Scientist: How can a nanobody cover exposed aromatic rings while satisfying the charged side chains around them? That is the problem at this largely helical site on an HTH cro/C1-type domain-containing protein.

The target is: MTYTIELLNMVKAKYDLASDYQLSKKLGVSTSRVSNWMKEKSSMDWDMAFQVADLLGMDDQKVVYGLLEDKYENPRLINVLSEGRTA

The starting nanobody is: QVQLVETGGGLVQPGGSLRLSCTASGYTSSPSSLNWVRQAPGKGLEWLSGIFRARGKIYYVDSVKGRFTISRDNAKNTLYLQMNSLQPDDTAVYFCAREDTYDDGITYVYWGQGTQVTVSS

Colleague: All structures and outcomes here are predictions, untested by experiment. Numbering runs sequentially along each chain, with no antibody scheme. Each mutant is built from and compared with the current lead, initially the starting nanobody.

Scientist: What do F52R in CDR2 and D104S in CDR3 do?

Colleague: Predicted binding is weaker. Binder F52 rests against target W46 and F50, while D104 only grazes target R33 and N36. A charge may suit those rings poorly, but the mutant has no reliable pose to inspect.

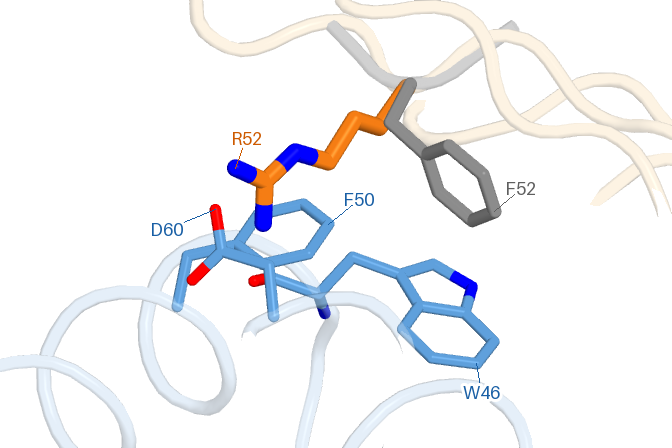
F52R is overlaid on the earlier pose near target W46, F50 and D60, with old side chain gray, new orange and target residues blue. The close-ups each come from a single predicted structure, whose polar contacts are dashed; a bond that most other predictions lack is treated as absent in the text.

Scientist: And S33N in CDR1 with E99D in CDR3?

Colleague: The pair is predicted to be harmful. Binder S33 hardly meets the target, but E99 hydrogen-bonds to target W46 and forms a salt bridge with K71. The shorter aspartate might not reach, though the mutant's placement is uncertain.

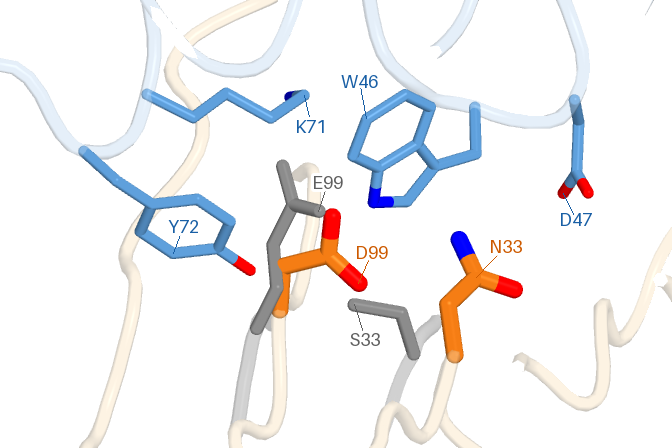
E99D and S33N appear with target W46, D47, K71 and Y72.

Scientist: What about F52M alone?

Colleague: Predicted binding is stronger, making this the current lead. Methionine keeps target W46 and F50 and adds D47. The pose shifts: binder N35 meets target W46, and framework W47 trades target L68 and Y72 for W46 and F50. A flexible, nonpolar chain may let its neighbours settle around the rings.

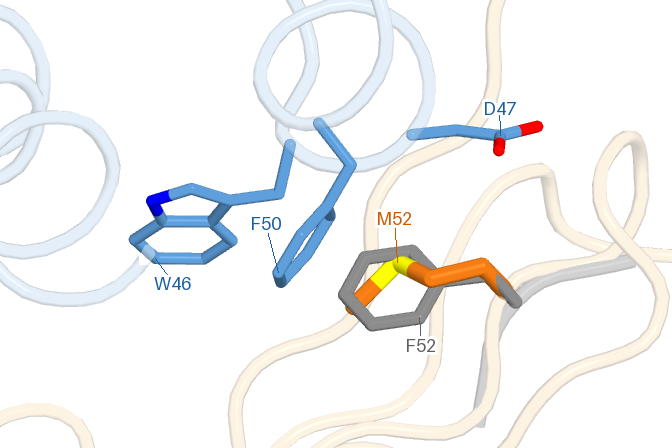
F52M is shown with target W46, D47 and F50, the old binder overlaid on the new pose.

Scientist: Then M52R with D104H?

Colleague: This mutant is far less likely to bind, by the model. It gives up methionine's packing and cannot be placed confidently. Arginine is again suspect, though neither replacement is isolated.

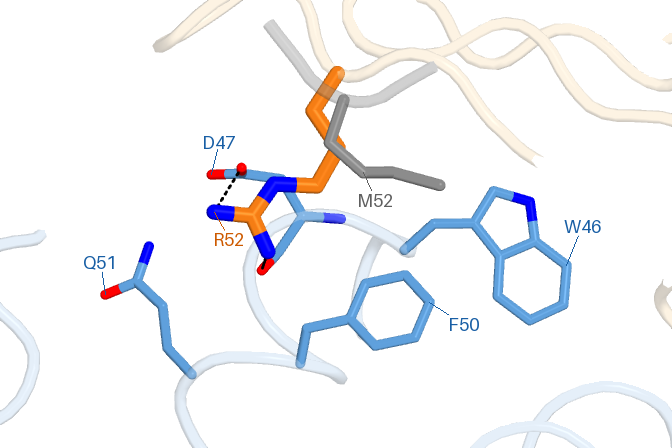
M52R appears with target W46, D47, F50 and Q51.

Scientist: What does D104L do by itself?

Colleague: It is predicted to be harmless, with no real gain, so the lead stands. The hydrogen bond to target N36 uses the binder's backbone and survives. A new contact between binder Y110 and target L81 brings no evident benefit.

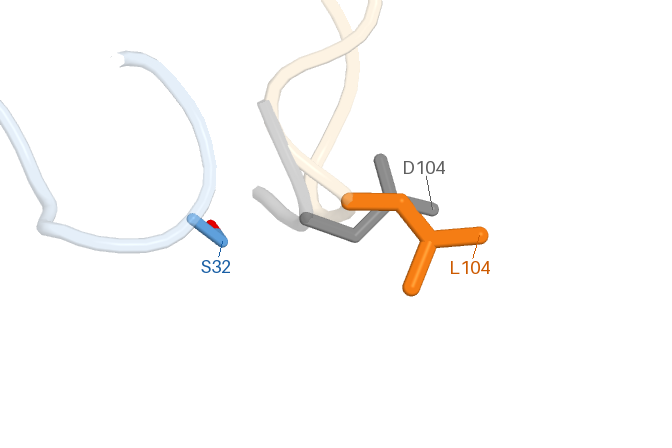
D104L is drawn beside target S32.

Scientist: And S33I?

Colleague: Predicted binding weakens. Serine only brushes target W46, whereas isoleucine presses against W46 and D47. The pose shifts, and binder R53 gains a salt bridge to target D47, but binder A54 loses its backbone bond there and binder N35 leaves target W46. The added bulk may displace a better arrangement.

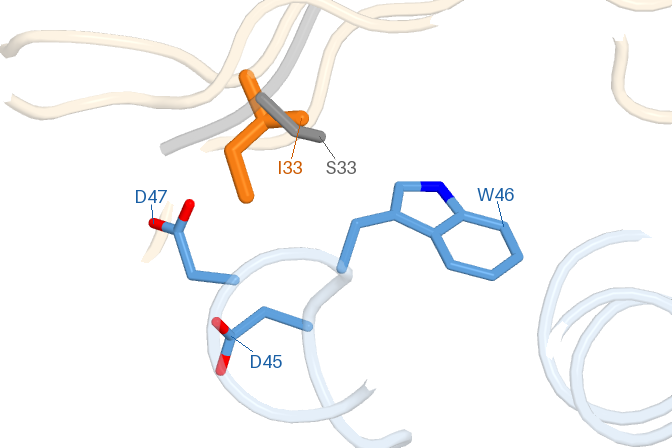
S33I appears with target D45, W46 and D47.

Scientist: How does D104T fare?

Colleague: Predicted binding is about the same, and the lead keeps aspartate. Threonine also preserves the backbone bond to target N36, suggesting that the negative charge is dispensable here.

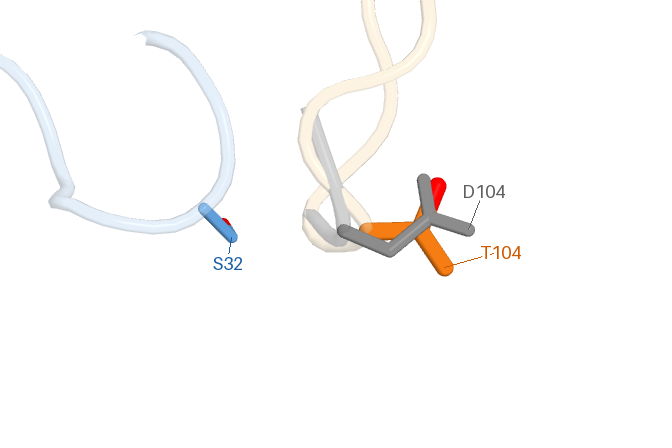
D104T is drawn beside target S32.

Scientist: What about T101I and Y108K, both in CDR3?

Colleague: Together they are predicted to be helpful, and both join the lead. Binder T101 merely skims target R33 and D45, while isoleucine lies against R33, plausibly along its nonpolar stem. Position 108 has no lasting contact either way. Binder S32 also gains a hydrogen bond to target D45, and binder I106 reaches target S42. Neither replacement can take sole credit.

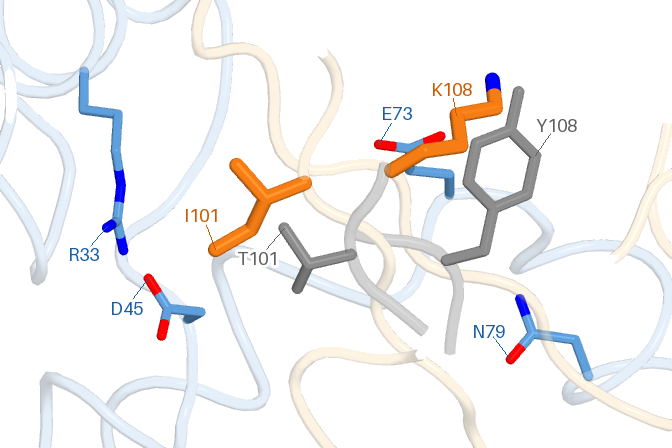
T101I and Y108K appear with target R33, D45, E73 and N79.

Scientist: And N35Y in CDR1 with A54R in CDR2?

Colleague: The model makes binding less likely. Tyrosine still touches target W46, and arginine keeps the backbone bond to target D47 while adding packing. But the pose moves, perhaps to fit the larger side chains, separating binder S32 from target D45 and binder M52 from target D47.

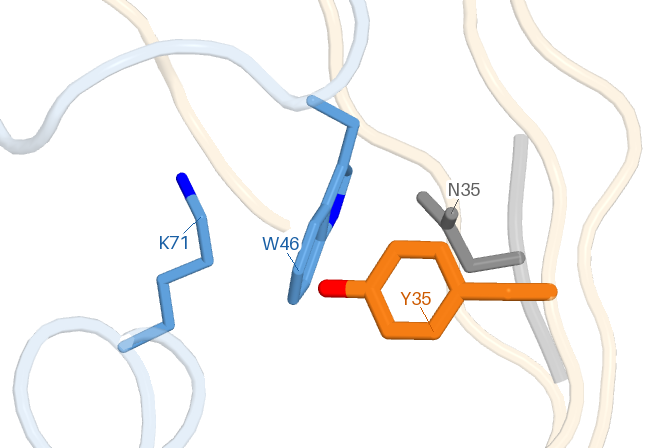
N35Y is shown with target W46 and K71.

Scientist: What comes of S32Y, M52I and Y59L, across CDR1 and CDR2?

Colleague: Predicted binding is far weaker. In a shifted pose, binder Y32 touches target D45 without serine's hydrogen bond. Isoleucine loses target W46 and D47, keeping only F50, which binder position 59 also still contacts. Either loss could contribute.

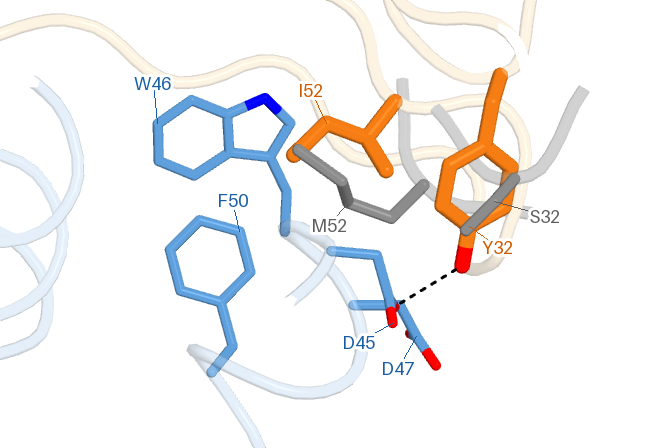
M52I and S32Y appear with target D45, W46, D47 and F50.

Scientist: What if M52F restores the original residue?

Colleague: That is predicted to be very harmful. Phenylalanine retains target W46 and F50 but exchanges D47 for V64. Despite some gains elsewhere, binder W47 loses target W46, and binder S32 loses its bond to target D45. Methionine is thus favored in both directions, possibly because a rigid ring fits less easily.

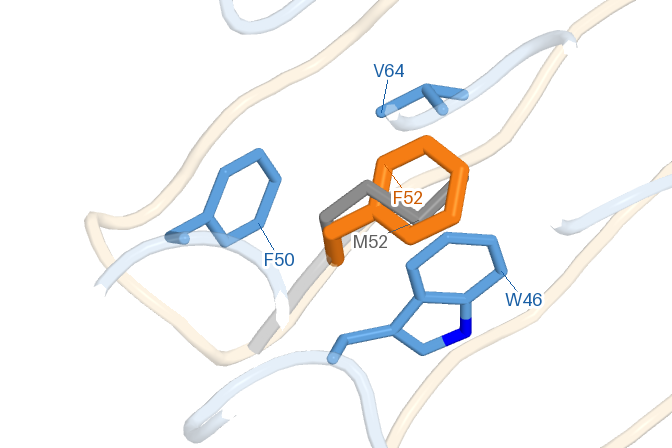
M52F is shown with target W46, F50 and V64, the old binder overlaid on the new pose.

Scientist: And M52L, Y59F and D104Y?

Colleague: Binding is much less likely, by the model. Leucine keeps both target rings but misses D47, and binder F59 lets go of target F50. Binder Y104 adds contact with target S32, yet the shifted pose breaks the bond from the binder's own S32 to target D45. Hydrophobicity alone seems insufficient at 52, though the other replacements cloud that inference.

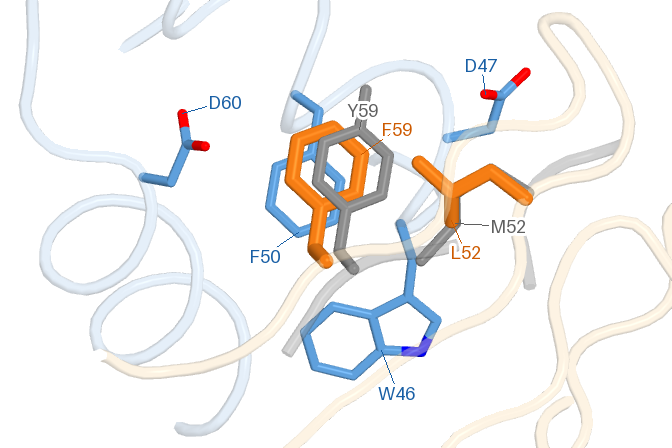
M52L and Y59F appear with target W46, D47, F50 and D60.

Scientist: What about I106V and T107R in CDR3?

Colleague: Predicted binding is much weaker. In the lead, I106 lies against target N36, K41 and S42, and T107 against target D45. Valine shortens the reach, and arginine may be too large despite its complementary charge. With no dependable pose, the cause stays open.

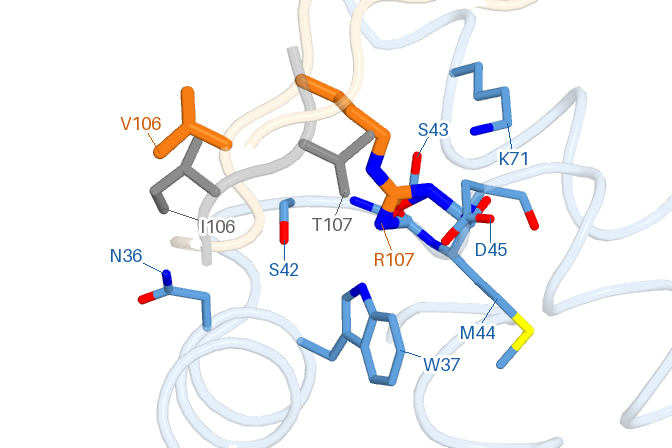
T107R and I106V appear with target N36, W37, S42, S43, M44, D45 and K71.

Scientist: And M52G with E99Y?

Colleague: These are predicted to be highly harmful. No trustworthy pose emerges, but glycine removes the side chain covering target W46 and F50, and tyrosine cannot reproduce glutamate's salt bridge with target K71.

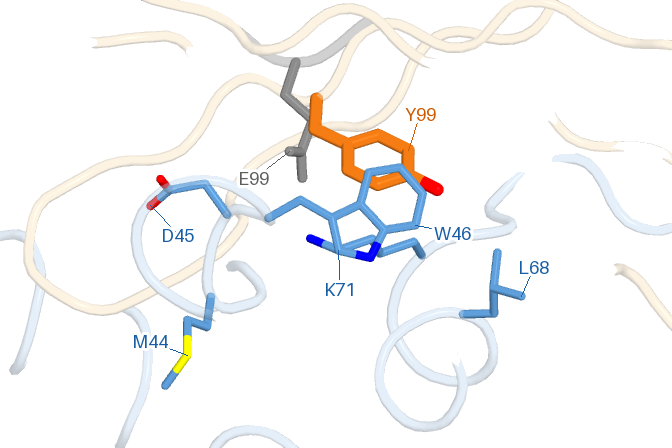
E99Y is overlaid on the earlier pose near target M44, D45, W46, L68 and K71.

Scientist: What about I58T in CDR2 with I106L and V109I in CDR3?

Colleague: This mutant is more likely to bind, by the model, and becomes the current lead. Binder I109 keeps valine's contact with target K71 and adds W46, while binder L106 holds target K41 and S42 but drops N36. Position 58 makes no steady contact before or after. Binder R53 gains a backbone bond to target D47. The longer reach at 109 may help, but its share is unknown.

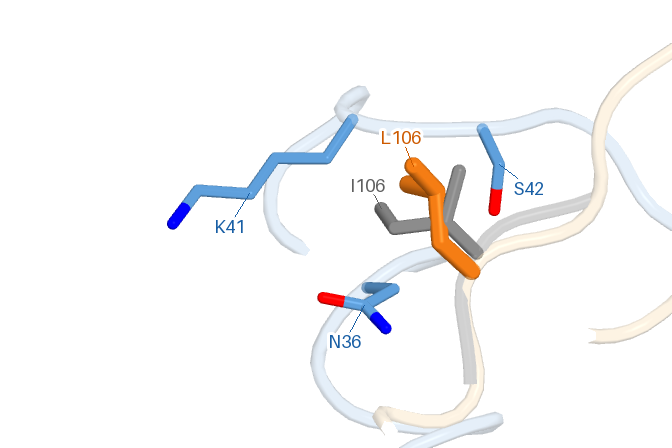
I106L is shown with target N36, K41 and S42.

Scientist: How does N35Q in CDR1 fare with D104I in CDR3?

Colleague: Predicted binding is far weaker, so the lead stands. Binder N35 rests against target W46, whereas glutamine hydrogen-bonds to target Y72 instead. Isoleucine at 104 loses the backbone bonds to target S32 and N36, only grazing R33 and N36. The pose shifts, parting binder W47 from target W46 and binder S32 from target D45. Either replacement might be responsible for that movement.

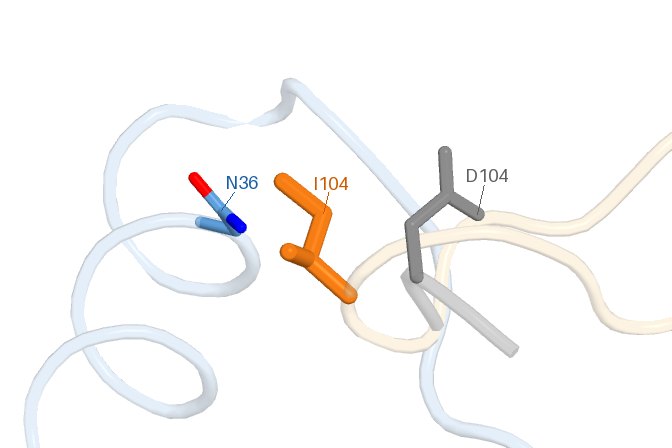
D104I is shown with target N36, the old binder overlaid on the new pose.

Scientist: Which design is best overall?

Colleague: The current lead, carrying F52M, I58T, T101I, I106L, Y108K and V109I. Its predicted binding is far stronger than the starting nanobody's, with moderate confidence in the interface.

Its sequence is: QVQLVETGGGLVQPGGSLRLSCTASGYTSSPSSLNWVRQAPGKGLEWLSGIMRARGKTYYVDSVKGRFTISRDNAKNTLYLQMNSLQPDDTAVYFCAREDIYDDGLTKIYWGQGTQVTVSS

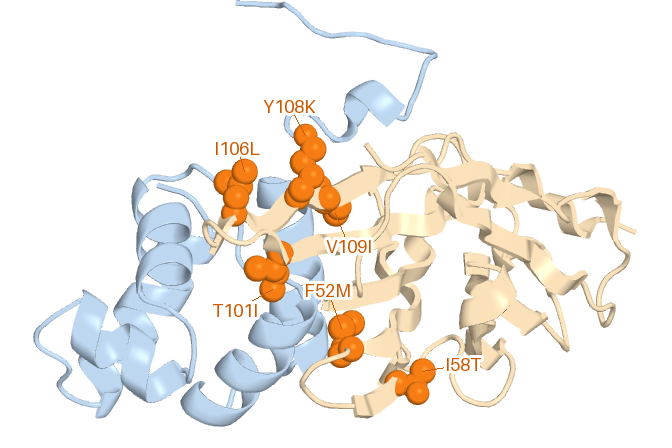
The final complex shows the target in pale blue, the binder in pale orange and the changed side chains as orange spheres.

Scientist: So what does this target want from a binder?

Colleague: The predictions favor nonpolar cover for target W46 and F50, supplied by binder W47, M52, Y59 and I109. Flexible methionine at 52 is the best-supported choice. Around that core they favor polar partners: serine at binder 32 for target D45, the CDR2 backbone for target D47, binder R55 for target D54, and binder E99 for target K71. Aliphatic side chains at binder 101 and 106 cover the edge, though their support comes from combined replacements. Binder 104 bonds through its backbone and tolerates leucine or threonine.

The predictions disfavor phenylalanine at binder 52 and isoleucine at 33. Less certainly, they argue against the other replacements tried at 52, enlarging 32 or 35, and giving up glutamate at 99.